# Designing a minibinder for a Methylobacterium DUF6894 protein

The target is a DUF6894 domain-containing protein from Methylobacterium.

Target sequence: MPRFYFDIHDEEWNRDTTGHEFSNLDDAIAQAKRTLPAMALDHLPQNGDHHTVTVLVTDEDGRPVYTATLSFNGLLLGR

Starting binder: SNMLDVVQAVKDIIVASNKGDYLLAKSIAMGALAILVDDEGMSKEEAYDYIIDRLREYGEKNKNSYVLLMVHALEYLKRRSR

Predicted complex (target, then binder):
């Protein structure tokens, strides 16, 4: 089964050095999409008004094959 | 007992991870962390490591990539909790 690496970026890179085998790229993408909110949501209230978390999926050859970003951008209205 | 509740939580994290329900798996893990910290007197880091180690052992033994991805997510959350 192909192996994929799931690097997480917020203020810094959190590298996946182990990797994870999935049946195909579509399955790896589905897991990246599902995992990203779980990682991003815990810190929204404490991280102020601007918080960005990115997952970068790479294959066994080190090639980037998918990326997704979740961003929170709050703005106080009415001055 | 509190530790029986944590053992059950680890099993439930595995089930949720196998379904790709990582929000549920994370929520269960946070509950188990609270038990370990508040009731068993672990540090936050020790509690994370306890849960991560049980999940990694299972994921490696069973070659379960869904559980191992949950481990990776928990390792990220542990680093951010400092």
């Amino acid at each position: 089964m192909p192996r994929f690496y799931f690097d997480i970026h917020d203020e810094e890179w959190n590298r996946d050095t182990t990797g994870h085998e999935f049946s195909n790229l579509d399955d790896a993408i589905a897991q990246a999409k599902r995992t990203l909110p779980a990682m991003a949501l815990d810190h929204l209230p404490q991280n102020g008004d601007h918080h960005t978390v990115t997952v970068l999926v790479t294959d066994e050859d080190g090639r980037p094959v998918y990326t997704a970003t979740l961003s929170f951008n709050g703005l106080l209205l009415g001055r | 007992s509190n530790m029986l509740d944590v053992v059950q939580a680890v099993k439930d994290i595995i089930v949720a991870s196998n379904k790709g329900d990582y929000l549920l798996a994370k929520s269960i893990a946070m509950g188990a962390l609270a038990i370990l910290v508040d009731d068993e007197g672990m540090s936050k880091e020790e509690a994370y490591d306890y849960i991560i180690d049980r999940l990694r052992e299972y994921g490696e033994k069973n070659k379960n990539s869904y559980v191992l991805l949950m481990v990776h997510a928990l390792e990220y959350l542990k680093r951010r909790s400092r």

All structures and binding outcomes described here are computed predictions, not laboratory measurements.

## Binder helices 2 and 4

Q: The binder's M30, on helix 2, only grazes target D42. What does M30→K do?

A: The design ranks higher than the start and becomes the working design. K30 forms a salt bridge with D42, so the gain probably comes from giving that acidic side chain a positive partner.

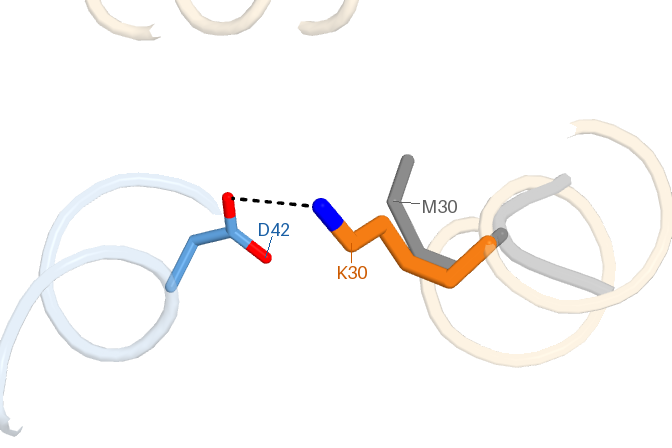
M30→K beside target D42, with the old side chain in gray, the new one in orange and the target residue in blue. Only one of the repeated predictions is pictured each time, with dashes for its possible hydrogen bonds; the text goes by what most predictions agree on, which may be fewer bonds.

Q: On helix 4, L68 makes only slight contact with target H20. How does L68→W fare?

A: It ranks far lower, and leucine stays. The binder has no reliable predicted placement, perhaps because the bulky indole cannot fit at this edge of the interface.

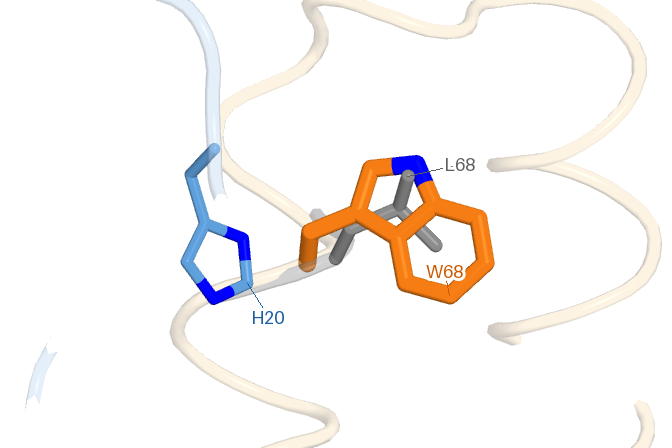
L68→W laid onto the earlier design's pose, near target H20.

Q: Further along helix 4, A73 rests against target M39. What happens with A73→P?

A: Binding is predicted to be much weaker, so the replacement is dropped. No dependable pose emerges. Proline lacks the backbone NH that a helix uses for hydrogen bonding, and it likely distorts helix 4.

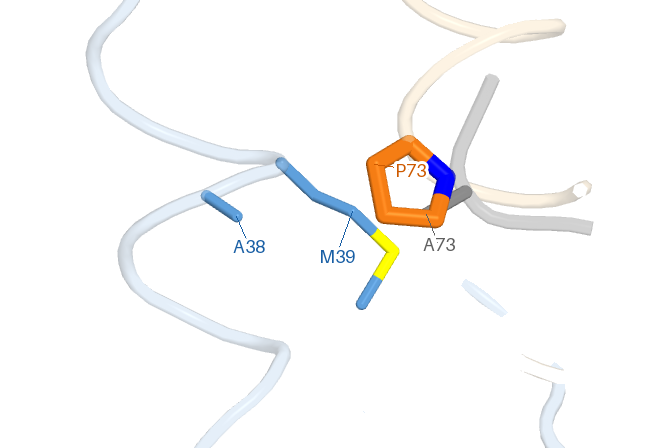
A73→P with target A38 and M39.

## Helix 2 and the target's helix

Q: The binder's K26 touches target A38 and forms a salt bridge with D42. Does K26→R, which keeps the charge, make a difference?

A: Yes, this design is predicted to bind more tightly and is carried forward. R26 retains both contacts, reaches target L41 and hydrogen-bonds to the backbone of A38. Arginine's longer reach and extra hydrogen-bond donors are the likely reason.

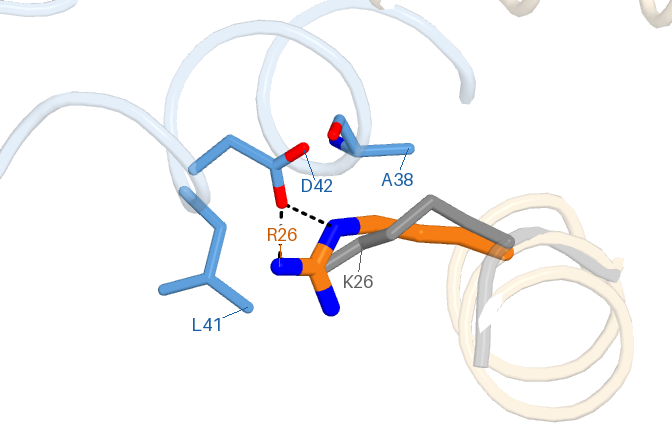
K26→R with target A38, L41 and D42.

Q: With R26 now engaging target A38, L41 and D42, what comes of R26→I?

A: The design ranks lower, and arginine remains. I26 lies against target A38 and M39 but makes neither the salt bridge nor the hydrogen bond, and binder L23 loses touch with target P37. Hydrophobic contact apparently cannot cover those losses.

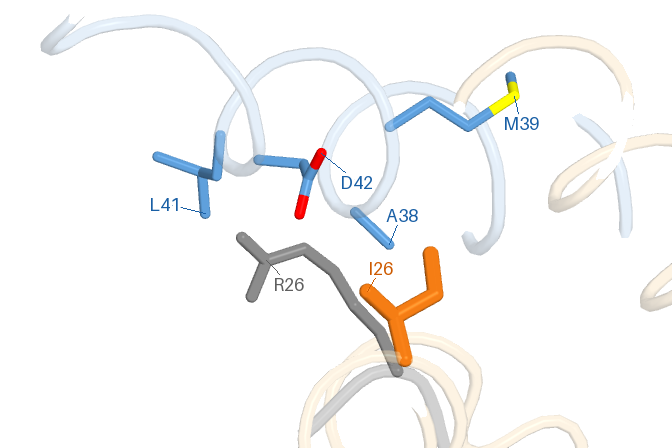
R26→I among target A38, M39, L41 and D42.

Q: A turn earlier in helix 2, Y22 leans on target R34 and T35. What is the effect of Y22→H?

A: It is predicted to bind more weakly, so tyrosine stays. H22 keeps both neighbors and adds hydrogen bonds to target Q31 and T35, while the backbone of binder G20 gains one to R34. These added contacts do not explain the drop.

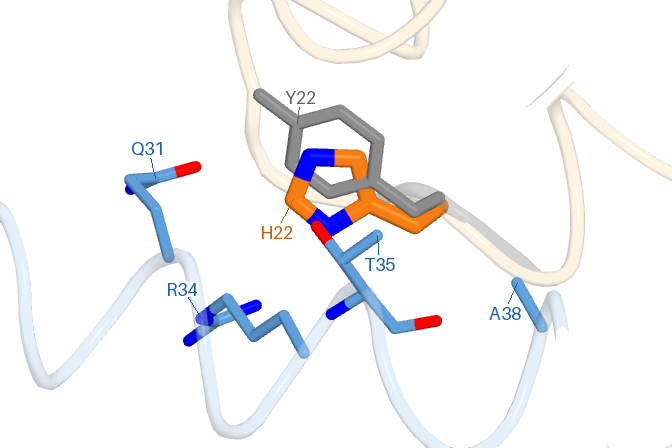
Y22→H with target Q31, R34, T35 and A38.

## The middle of helix 4

Q: The binder's Y76 nestles among target I8, D10, N14 and M39, with a hydrogen bond to D10. How does Y76→L compare?

A: It ranks far below the working design and is discarded. The complex can no longer be modelled with confidence. This partly oily, partly polar patch probably suits a large ring tipped with a hydroxyl, and leucine has neither feature.

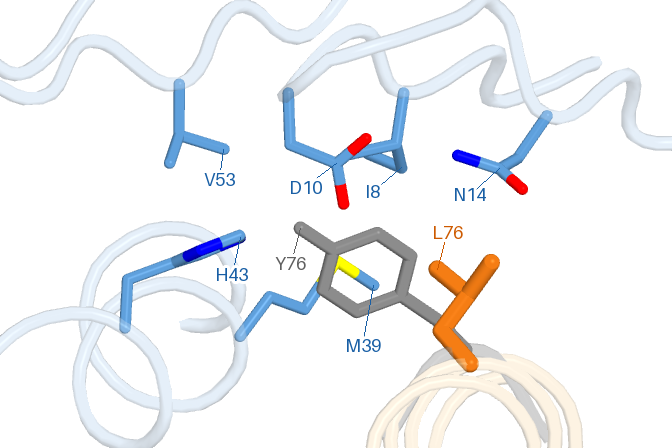
Y76→L with target I8, D10, N14, M39, H43 and V53.

Q: Binder H72 hydrogen-bonds to the backbone of target F6, on a strand, and touches D16 and H20. What about H72→Q?

A: Tighter binding is predicted, and Q72 joins the working design. It keeps the F6 bond and the D16 contact and now hydrogen-bonds to H20, while binder R80 gains a salt bridge with target E11. The flexible amide may serve two polar partners more easily than a rigid ring does.

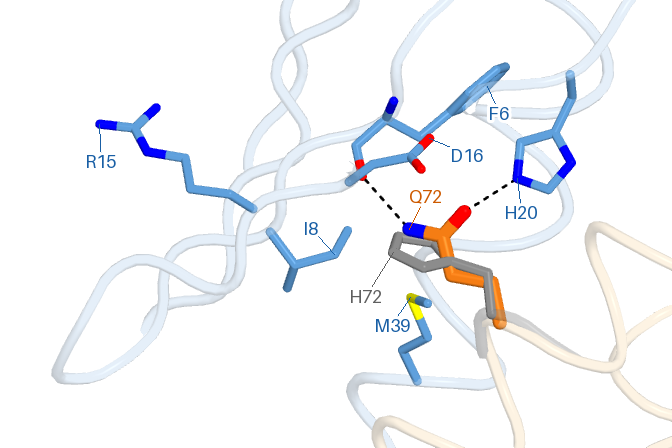
H72→Q with nearby target residues, including F6, D16 and H20.

Q: Binder A73 still presents its methyl group to target M39. Where does A73→V land?

A: It ranks higher, and valine is kept. V73 touches target T35 as well as M39, and binder Y22 picks up a hydrogen bond to target Q31. Valine plausibly fills spare room while, unlike proline, preserving the helix's backbone hydrogen bonds.

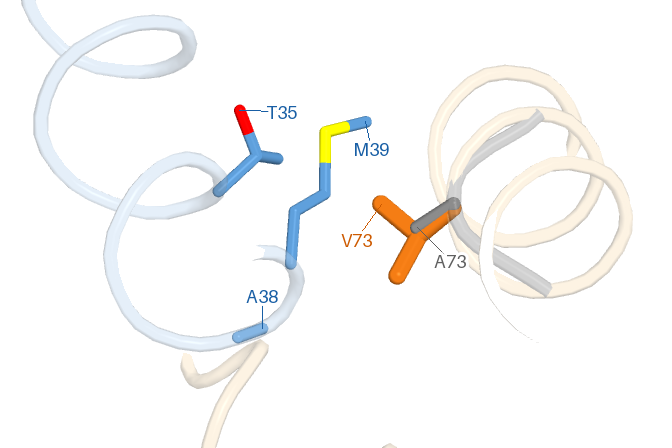
A73→V with target T35, A38 and M39.

Q: The binder's L69 is surrounded by target F6, H20, Q31 and T35. What follows from L69→W?

A: This design is predicted to bind far more weakly, so leucine is retained. There is no trustworthy pose to inspect, but a site enclosed by those residues is probably too small for tryptophan.

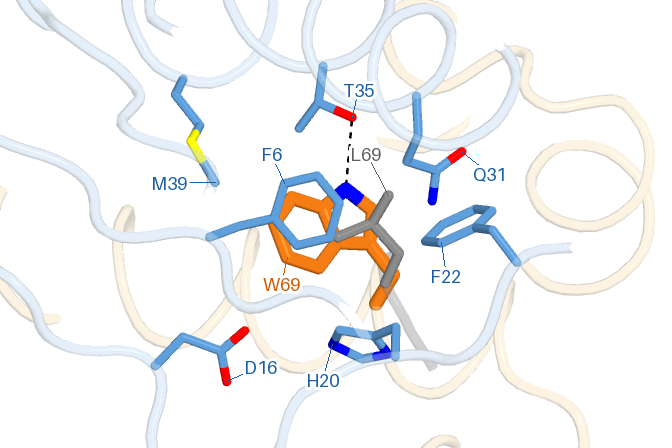
L69→W among target residues including F6, H20, Q31 and T35.

## The tip of helix 4

Q: Binder R80 forms salt bridges with target D10 and E11, and both touches and hydrogen-bonds to H43. What does reversing its charge with R80→D do?

A: The design ranks lower and is set aside. D80 retains only a hydrogen bond to H43. The salt bridges are gone, and the target's acidic loop may repel the new carboxylate.

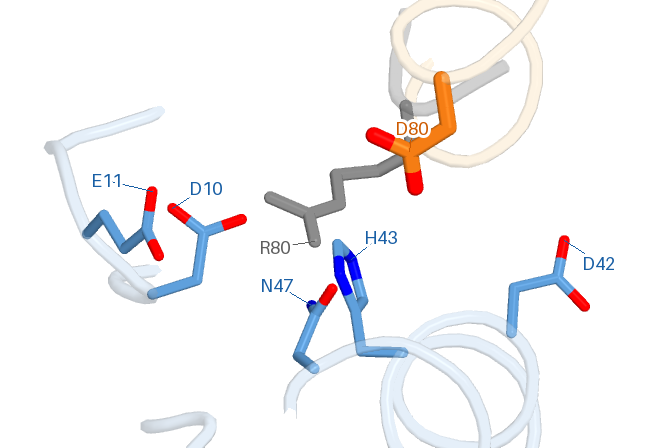
R80→D with target D10, E11, D42, H43 and N47.

Q: What if R80→I puts a hydrophobic side chain where arginine meets target D10, E11 and H43?

A: The rank is about the same, and the working design keeps R80. I80 gives up the polar bonds and settles against target D42 and H43. That packing seems to compensate, which suggests that a positive charge is not essential here.

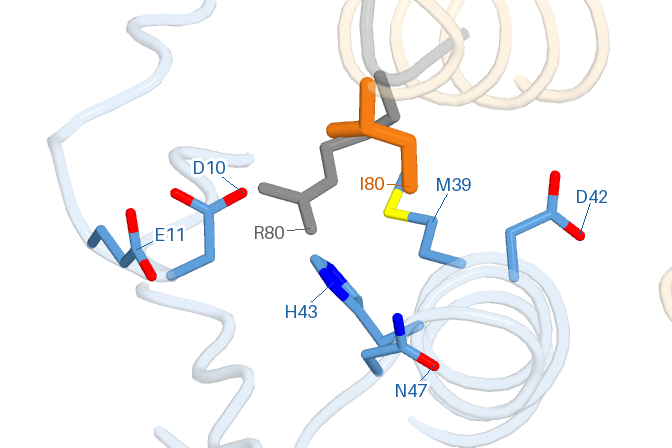
R80→I with target residues including D10, E11, D42 and H43.

Q: And how does R80→Y do, with an aromatic ring in place of the arginine that contacts D10, E11 and H43?

A: Weaker binding is predicted, so R80 stays. Y80 hydrogen-bonds to target D10 and rests on H43. It has neither arginine's salt bridges nor isoleucine's contact with D42, which may account for the result.

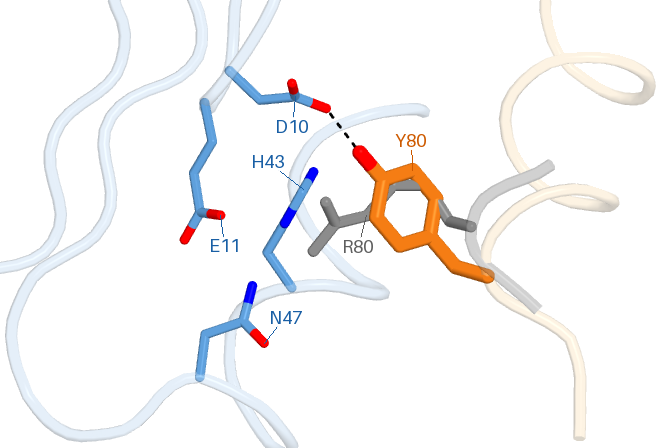
R80→Y with target D10, E11, H43 and N47.

## Around target D42 and F6

Q: On helix 2, K30 pairs with target D42 in a salt bridge. What happens when K30→A shortens it?

A: The design ranks lower, and lysine remains. A30 has no consistent contact with the target, and binder L77 also loses its contacts with target M39 and D42. This supports the idea that the charge pair helps hold the region in place.

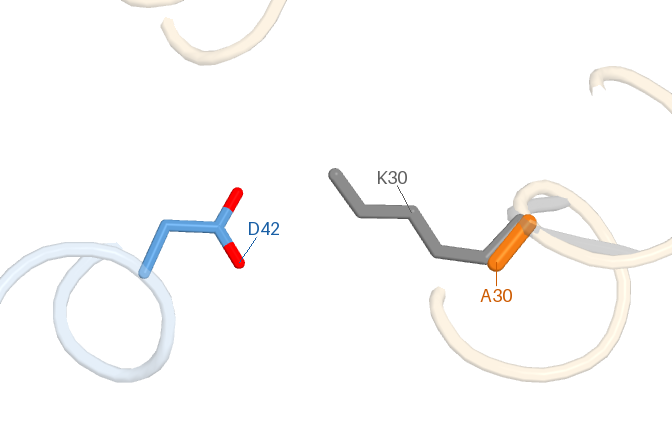
K30→A beside target D42.

Q: L77, on helix 4, sits against target M39 and D42. How does L77→F turn out?

A: It is predicted to bind more weakly and is not kept. F77 adds target A38 to its neighbors, but binder R26 loses its hydrogen bond to that residue's backbone. The ring may be crowding the arginine.

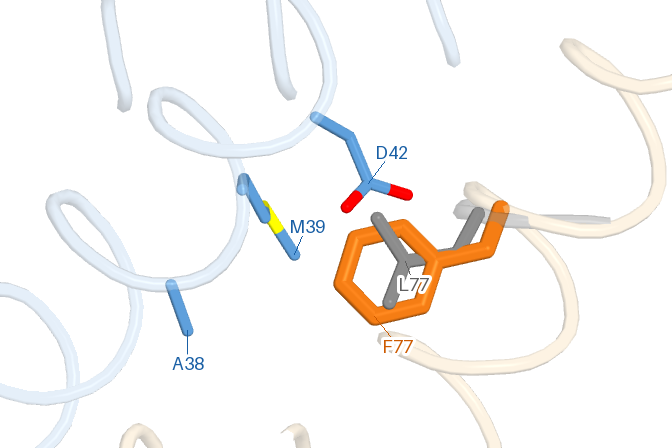
L77→F with target A38, M39 and D42.

Q: Binder Q72 hydrogen-bonds to target H20 and the F6 backbone while touching D16. What does Q72→R change?

A: The design ranks lower, leaving glutamine in place. R72 bonds to the backbones of target F6 and N14 and touches D16 and H20, but the hydrogen bond to H20 is gone. Binder Y76 also trades packing against target N14 for H43. Histidine lacks the H20 bond too, so that bond may be what sets glutamine apart.

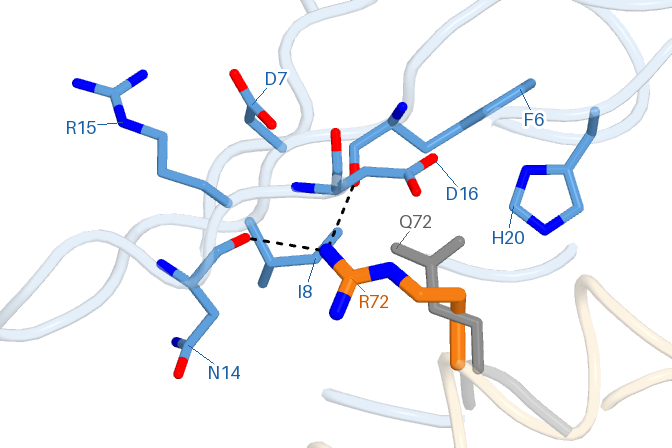
Q72→R with target residues including F6, N14, D16 and H20.

Q: Binder R26 lies along target A38 and L41, bonding to the A38 backbone and pairing with D42. What is the result of R26→Y?

A: Predicted binding is weaker, and arginine stays. Y26 contacts only D42, with a hydrogen bond instead of a salt bridge. Binder Y76 also loses a hydrogen bond to target H43, and L77 its contact with D42. As with isoleucine, a neutral side chain seems a poor substitute for arginine here.

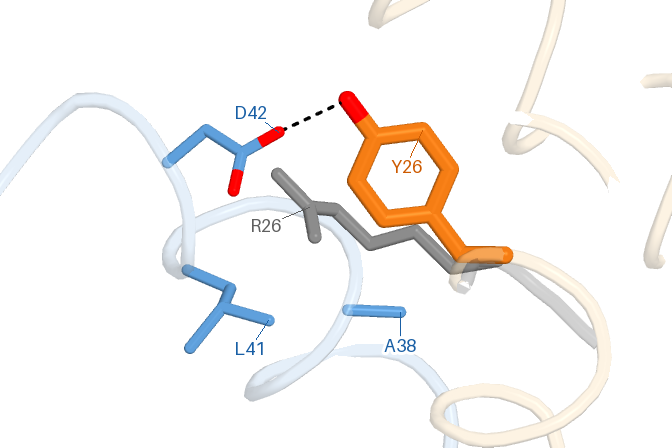
R26→Y with target A38, L41 and D42.

## The whole interface

The best design carries M30→K, K26→R, H72→Q and A73→V, and it ranks far higher than the start, with a confidently predicted interface.

Final binder: SNMLDVVQAVKDIIVASNKGDYLLARSIAKGALAILVDDEGMSKEEAYDYIIDRLREYGEKNKNSYVLLMVQVLEYLKRRSR

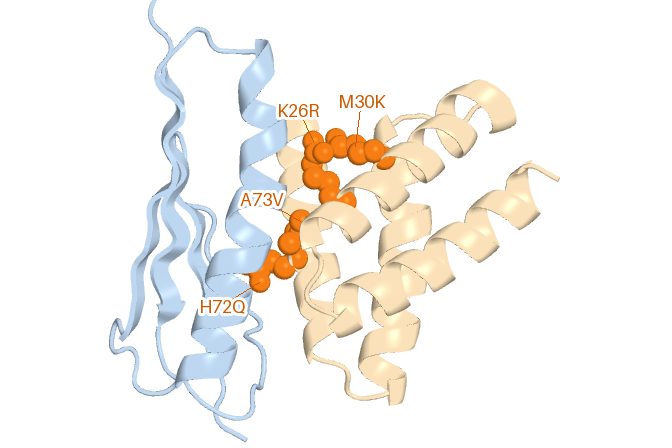
The final complex, with the target in pale blue, the binder in pale orange and side chains that differ from the start as orange spheres.

On binder helix 2, the predictions favor positive charges facing target D42: lysine at 30, and arginine at 26, where it also reaches target L41 and the A38 backbone. The neutral residues tried at these positions rank lower. At 22, tyrosine is preferred to histidine against target R34 and T35.

On helix 4, they favor moderately sized hydrophobic side chains, with L69 near target F6 and H20, and V73 and L77 on target M39. Glutamine at 72 links target H20 to the F6 backbone, and tyrosine at 76 covers the mixed patch around target I8 and D10. Position 80 accepts arginine or isoleucine, while aspartate and tyrosine rank lower.

The largest predicted penalties come from tryptophan at 68 or 69, proline at 73 and leucine at 76, so these are the first to avoid. Extra contacts alone are no guarantee either: histidine at 22 and phenylalanine at 77 both add some, yet both are predicted to bind more weakly.